Our target is a DUF3892 domain-containing protein from Methanobacterium: MSKWADYCISAVRYNNTGNHIEKVQVCEDYGKTLGNFEEWLRSNVISSLDNNKTFVTILMNEGGSCSRGVDVHGVNVNGKKYIRTDEDQTTQDNLGDLPRF

Our starting binder is this nanobody: QVQLQESGGGLVQAGGSLRLSCAASGRTSSIQITGWYRQAPGKEREFVATIISGGVTWYADSVKGRFTISRDNAKNTVYLQMNSLKPEDTAVYYCAAVLRVRPTEDPRRIAFDYWGQGTQVTVSS

Folding the sequences together gives this model.
């Protein structure tokens, strides 16, 4: 099975209002396996997106495996970049229904 | 290559607490997920909790708010703190580990590579 993206996001920490990402849990996608899980700041994700790296969300299964979620991309609104899994042009981050940590 | 040993089980009255330990040996730095499962007589093994190497945790709905999974990397040990225990928590509790997480198209399949021998937890009413 080919890899889904350069990186996978498995969990997210938002600010108190839920519109801005503080940190994500991320690993490298090796295709047949995943790399080590690390905490990345929002700025690390933005920088990687700016360097044409691809991200996908993943769902960690109760059985110790994972399933593909959806693609993650940057959206530019009024000169600021937001991290989204949808096509909306709102001024907030949104990675869907990932576990919070 | 990885061996897991559970401890801390026993007999406890309802409402009580127990702390289970899962000590890992061997290639422990390669473990990406450690989890706890339990099996009562005549039932299928069921998920209890997992902790990923990055510290993110999951819980079954039946234990959420009562059980806490944690990890001590220096001791290569994962703990399950069980509070407010109920008779239905009675089971053999198994520690399990995944070295490398794999994509799957069957999320119901248990893909843990290593399992301990289990520790009995009995909650009396």
């Amino acid at each position: 099975m080919s890899k889904w993206a350069d990186y996978c996001i498995s969990a997210v920490r938002y600010n108190n209002t839920g519109n801005h990402i503080e940190k994500v849990q991320v690993c490298e996608d090796y295709g047949k396996t995943l790399g080590n899980f690390e905490e990345w700041l929002r700025s690390n994700v933005i920088s990687s997106l700016d360097n044409n790296k691809t991200f996908v969300t993943i769902l960690m299964n109760e059985g110790g495996s994972c399933s593909r979620g959806v693609d993650v991309h940057g959206v530019n609104v009024n000169g600021k970049k937001y991290i989204r899994t949808d096509e909306d042009q709102t001024t907030q981050d949104n990675l869907g229904d990932l576990p919070r940590f | 290559q990885v061996q897991l040993q559970e401890s801390g089980g026993g007999l406890v009255q309802a409402g009580g607490s127990l702390r289970l330990s899962c000590a890992a040996s061997g290639r422990t730095s390669s473990i990406q997920i450690t989890g706890w499962y339990r099996q009562a007589p005549g039932k299928e093994r069921e998920f209890v909790a997992t902790i990923i190497s990055g510290g993110v945790t999951w819980y079954a709905d039946s234990v959420k708010g009562r059980f806490t999974i944690s990890r001590d990397n220096a001791k290569n040990t994962v703990y399950l703190q069980m509070n407010s225990l109920k008779p239905e928590d009675t089971a053999v509790y198994y520690c399990a580990a995944v070295l490398r997480v794999r994509p799957t198209e069957d999320p119901r399949r248990i893909a843990f590579d290593y399992w301990g021998q289990g520790t009995q937890v009995t909650v009396s009413s």

Measured binding plays no part here; every structure and outcome is computed. Numbering runs sequentially along each chain, with no antibody scheme.

Let's begin with the site. It includes two stretches of the target, Y30 to E39 and M60 to S67, along with W4, A11, Q25, P99 and F101. The nanobody's CDR3 makes backbone hydrogen bonds to target L34, G63 and C66. CDR2 lies around target Q25, CDR1 reaches target F37 and G64, and framework residues Y37 and F47 meet target E62. Each variant is built on the current lead, initially this starting design.

## Variant 1: V101R

Next to the current lead, the V101R variant is predicted to bind far worse. This CDR3 valine nestles among target L34, F37, M60, S65 and C66. Arginine yields no reliable model of the complex, so we can only infer that a long, charged side chain does not fit this largely nonpolar pocket.

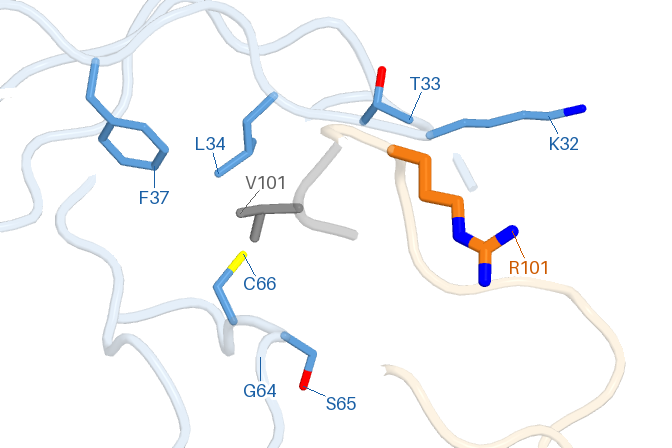
V101R laid onto the earlier pose, with the old side chain gray, the new one orange, and target residues including L34, F37 and C66 blue. Only one of the repeated predictions is pictured each time, with dashes for its possible hydrogen bonds; some don't hold up in repeat predictions, and the text doesn't count them.

## Variant 2: V56H

If you make V56H in CDR2, predicted binding stays put. Histidine rests against target A11, Q25 and F101 just as valine does, suggesting room for a ring but no reward for it.

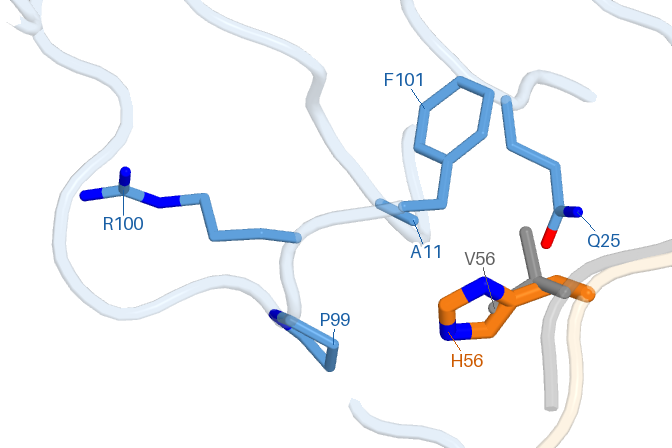
V56H beside target A11, Q25, P99 and F101.

## Variant 3: F112Y

For modelled binding, F112Y is inconsequential. Either ring at this CDR3 position lies against target G63 and G64, where the lack of side chains leaves the backbone accessible. The added hydroxyl finds no new partner.

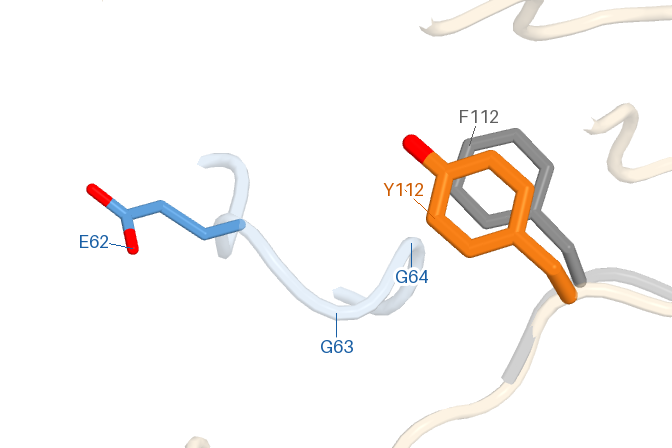
F112Y with target E62, G63 and G64.

## Variant 4: I52T

The I52T variant is expected to bind about as well as the lead. In CDR2, isoleucine touches target Q25 and F37. Threonine keeps the F37 contact and hydrogen-bonds to Q25, apparently an even trade in this setting.

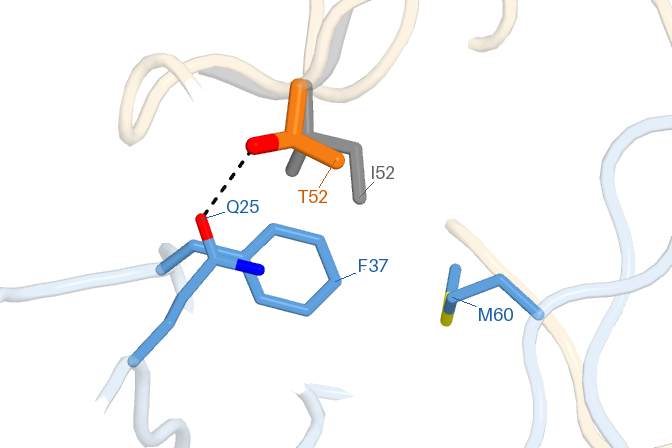
I52T near target Q25, F37 and M60.

## Variant 5: I52V

Against the target, I52V is predicted to perform on par with the current lead. The shorter valine still reaches target Q25 and F37. Elsewhere, binder V98 loses contact with target G64, at no evident cost.

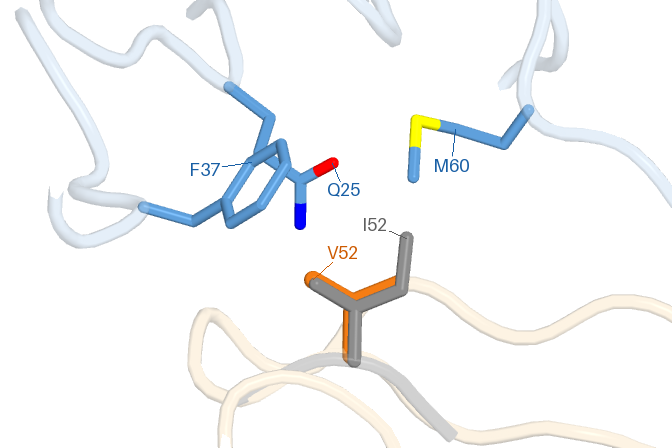
I52V near target Q25, F37 and M60.

## Variant 6: R100K

Compared with the current lead, R100K binds equally well in the prediction. Arginine and lysine are both long and positively charged, and either lets this CDR3 position lean on target T33.

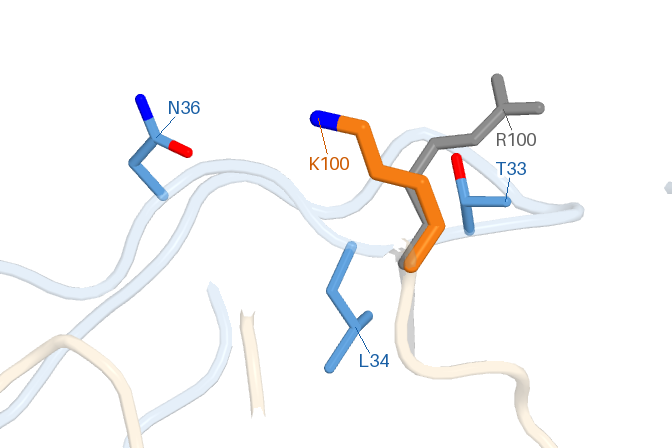
R100K alongside target T33, L34 and N36.

## Variant 7: W58L

Make W58L, and predicted binding goes up. The CDR2 tryptophan sits against target M60 and P99, whereas leucine touches target E62. Binder V56 also loses its contacts with target A11, Q25 and F101.

These contacts alone don't explain the gain, though removing a bulky ring may let the surfaces settle together more comfortably. We carry W58L forward.

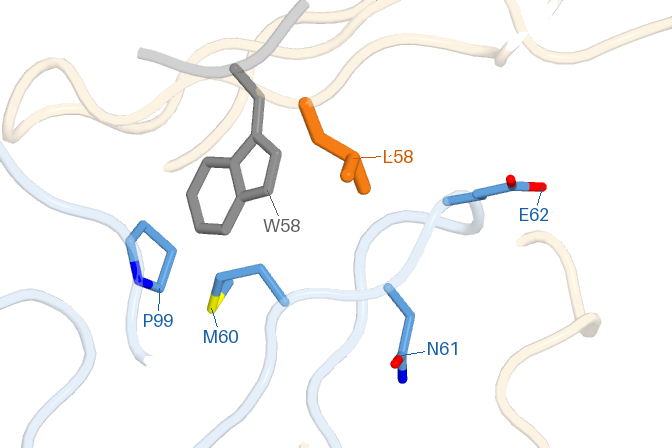
W58L among target M60, N61, E62 and P99.

## Variant 8: V101S

For computed binding, V101S is very harmful. Serine preserves the backbone hydrogen bond to target L34, but gives up valine's packing against target L34, M60, S65 and C66. Binder V98 also parts from target G64.

So a large charged residue and a small polar one both fare badly here. The likely lesson is that the pocket needs a compact, nonpolar filling, which the backbone bond cannot replace.

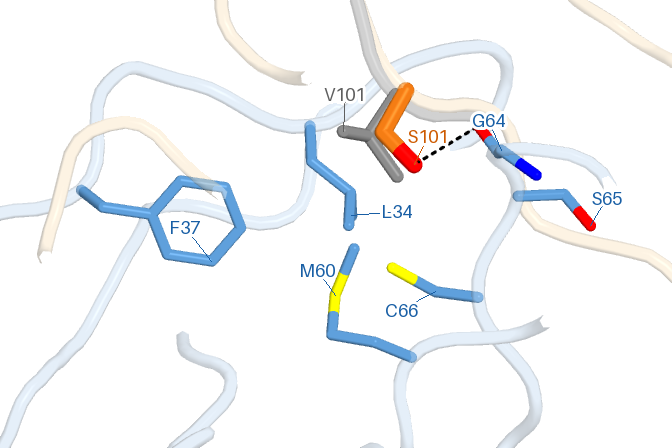
V101S surrounded by target L34, F37, M60, S65 and C66.

## Variant 9: I110S

The I110S variant is predicted to bind about as well as the lead. Both residues merely graze target G63, so this CDR3 side chain probably contributes little. Binder V56 regains target A11 and F101, and binder P103 touches target M1, without changing the outcome.

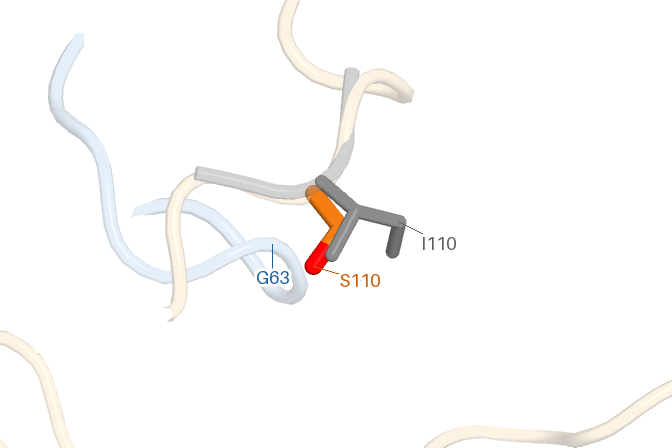
I110S next to target G63.

## Variant 10: V56T

V56T performs on par with the current lead in the modelling. The valine now rests on target P99; threonine, similar in shape, keeps that contact and adds a hydrogen bond to target Q25. Meanwhile, binder R100 loses one to target N36, which may offset any gain.

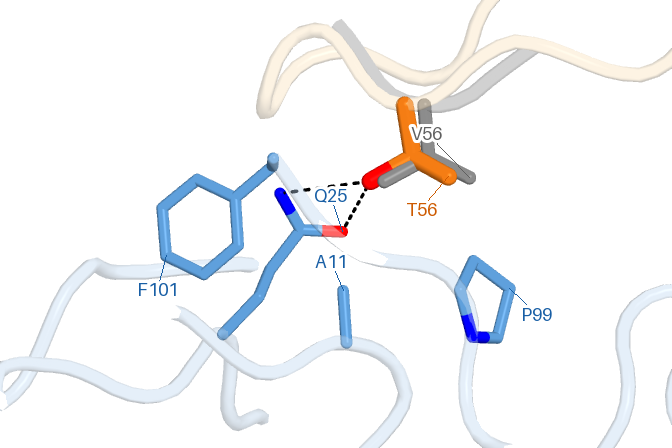
V56T with target A11, Q25, P99 and F101.

## Variant 11: R100S

Next to the current lead, R100S is expected to bind equally well. Serine still touches target T33 but lacks arginine's hydrogen bond to target N36. Binder Q32 takes up that partner, releasing the backbone of target L34. Neither length nor charge seems essential at binder position 100.

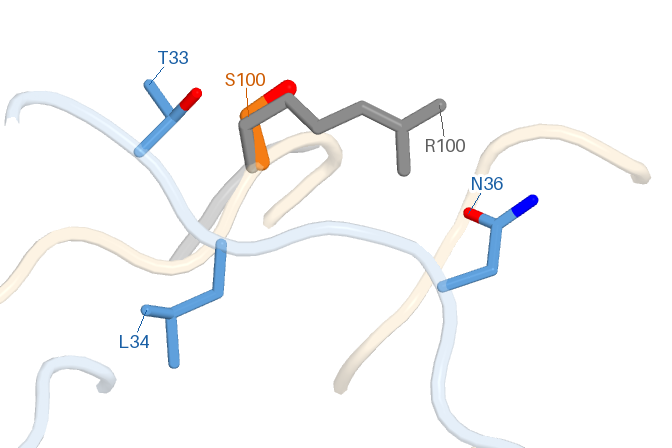
R100S alongside target T33, L34 and N36.

## Variant 12: I110Y

If you make I110Y, computed binding holds steady. Tyrosine settles against target G63, which isoleucine only brushes. With serine and tyrosine both tolerated, this position looks indifferent to size.

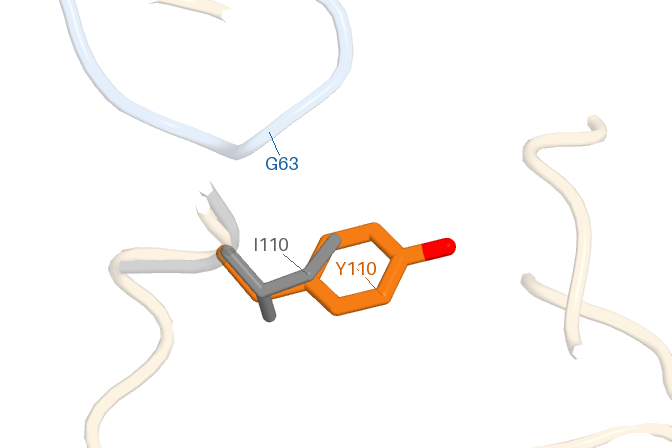
I110Y next to target G63.

## Variant 13: G54L

For predicted binding, G54L is beneficial. This CDR2 glycine hardly reaches target Q25. Leucine spreads across target Q25, F37 and E38, and its backbone hydrogen-bonds to Q25. Elsewhere, binder Q32 shifts its hydrogen bonds from target L34 and G35 to N36 and the F37 backbone, while binder V98 leaves target G64.

Why might this help? Leucine plausibly covers surface that glycine leaves bare, and even glutamine and glutamate have nonpolar stems to lie against. G54L joins W58L in the current lead.

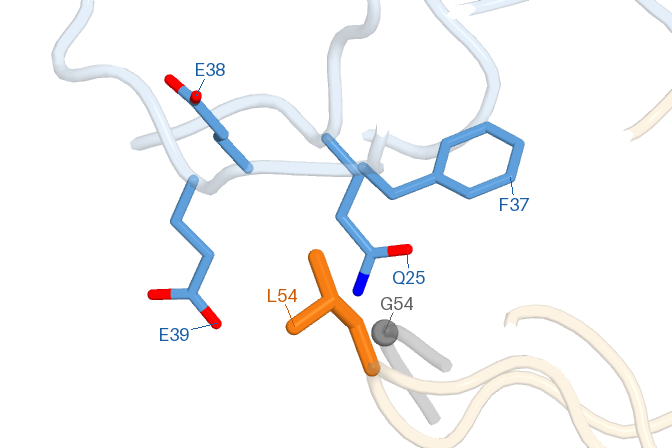
G54L facing target Q25, F37, E38 and E39.

## Variant 14: R109Y

The R109Y variant is modelled as binding about as well as the lead. The CDR3 arginine skims target G63, and tyrosine only skims G63 and S65. Binder P103 gains contact with target T33 and L34 while binder P107 loses a backbone hydrogen bond to target G63, with no clear net effect.

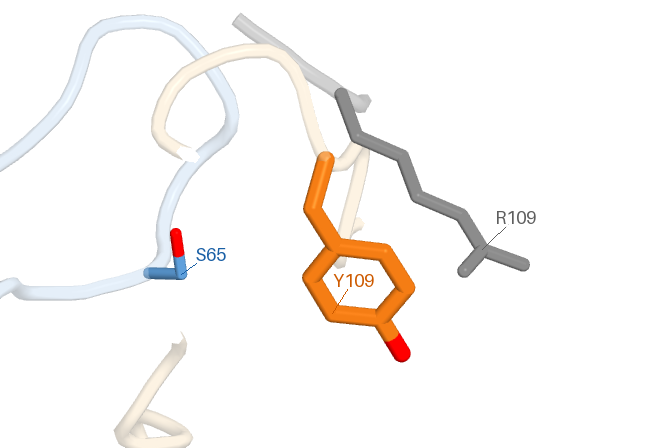
R109Y near target S65.

## Variant 15: P103N

Against the target, P103N is predicted to perform worse than the current lead. Proline touches target M1 and W4. Asparagine contacts target W4 and K32 and forms hydrogen bonds with the backbone of target G31 and K32.

Notice that extra hydrogen bonds guarantee nothing, since polar groups must give up water to form them. Proline also restricts its own backbone, so losing it may loosen a useful CDR3 shape.

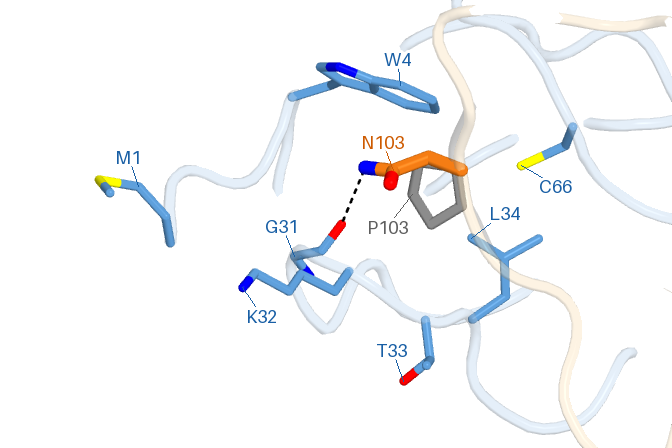
P103N among target M1, W4, G31 and K32.

## Variant 16: Q32S

Beside the current lead, Q32S is computed to bind equally well. The CDR1 glutamine hydrogen-bonds to target N36 and the F37 backbone, while serine scarcely reaches F37. Those bonds appear dispensable, which fits how readily the glutamine changes partners.

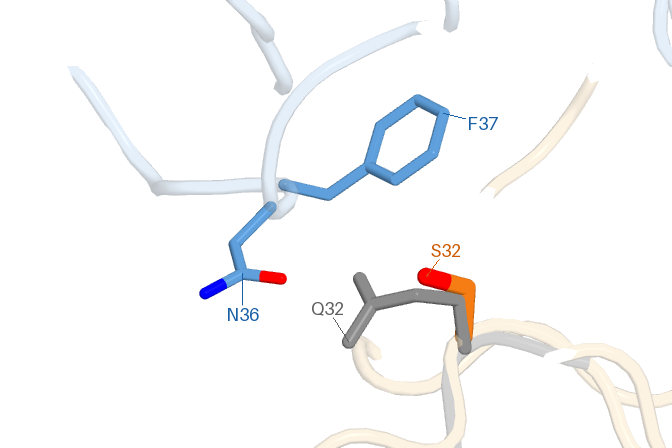
Q32S beside target N36 and F37.

## Variant 17: I33L

Make I33L in CDR1, and expected binding stays level. Both isomers sit against target G64. Binder Q32 swings from target N36 and F37 back to L34 and G35, and binder R100 bonds to target N36 again, apparently an equivalent arrangement.

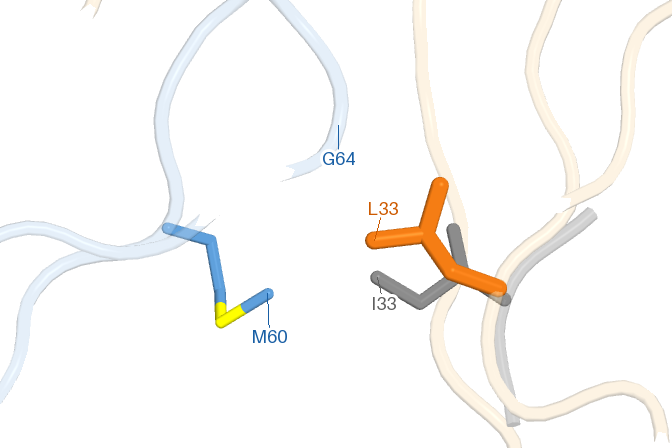
I33L with target M60 and G64.

## Variant 18: D106P

For modelled binding, D106P is harmful. Neither residue makes lasting contact with the target. Elsewhere, binder Q32 trades target N36 and F37 for G35, and binder V98 and P103 pick up target G64 and T33, respectively. These shifts don't explain the decline; perhaps proline strains CDR3 here, or aspartate helps hold its shape.

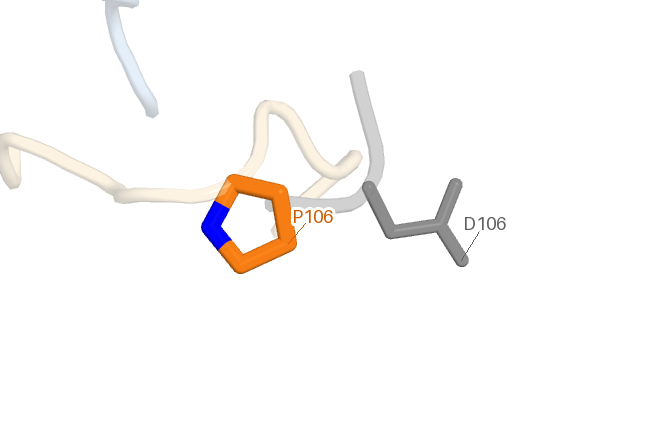
D106P, with the old binder laid onto the new pose and no target residue close enough to draw.

## Variant 19: I52T

The I52T variant, now built on W58L+G54L, is predicted to bind better than the lead. Isoleucine here touches target F37 and M60; threonine lies against target Q25 and F37 and hydrogen-bonds to Q25. Binder L54 loses its backbone bond to Q25 but reaches target E39. Binder V56 regains target A11 and Q25, and binder L58 leaves target E62.

Remember that the same substitution, with the same hydrogen bond, is neutral in the starting design. Its value seems to depend on its CDR2 neighbours, though we cannot say which leucine matters. We keep I52T.

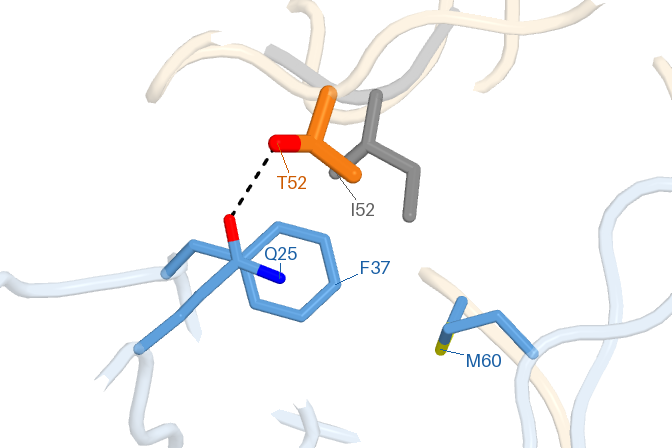
I52T in the W58L+G54L background, near target Q25, F37 and M60.

## What this target wants

The best design of the series is I52T+G54L+W58L, predicted to bind far better than the start, with a confidently modelled interface.

Here is its sequence: QVQLQESGGGLVQAGGSLRLSCAASGRTSSIQITGWYRQAPGKEREFVATITSLGVTLYADSVKGRFTISRDNAKNTVYLQMNSLKPEDTAVYYCAAVLRVRPTEDPRRIAFDYWGQGTQVTVSS

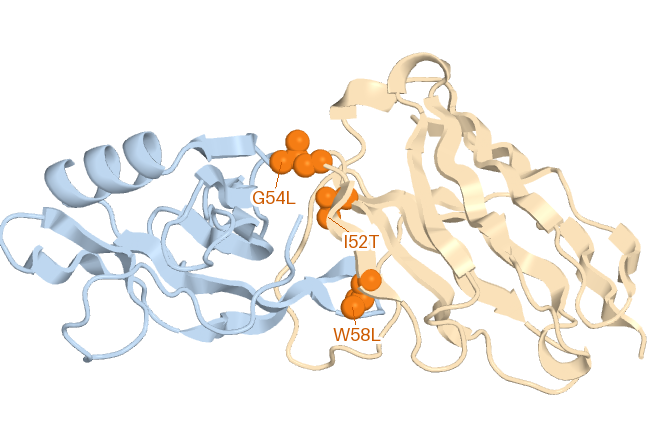
The whole final complex, with the target pale blue, the binder pale orange, and the side chains of I52T+G54L+W58L as orange spheres.

So what should you take away? Above all, the predictions favor a compact, nonpolar anchor at binder position 101, where valine fills the pocket formed by target L34, F37, M60, S65 and C66. Around it, CDR3 pairs its backbone with target L34, G63 and C66, and does best with its own P103 and D106 left in place.

In CDR2, they favor leucine at 54 to cover target Q25 and F37 to E39, leucine over tryptophan at 58 and, with those present, threonine at 52 to hydrogen-bond with target Q25. Binder positions 32, 33, 56, 100, 109, 110 and 112 accept the substitutions tried, although we have only seen aliphatic residues at 33 and aromatic ones at 112.

The predictions argue against a long charged or small polar residue at the anchor, against trading the proline at 103 for hydrogen bonds, and against introducing one at 106. They favor keeping the CDR3 anchor and loop shape intact while adjusting the fit of CDR2.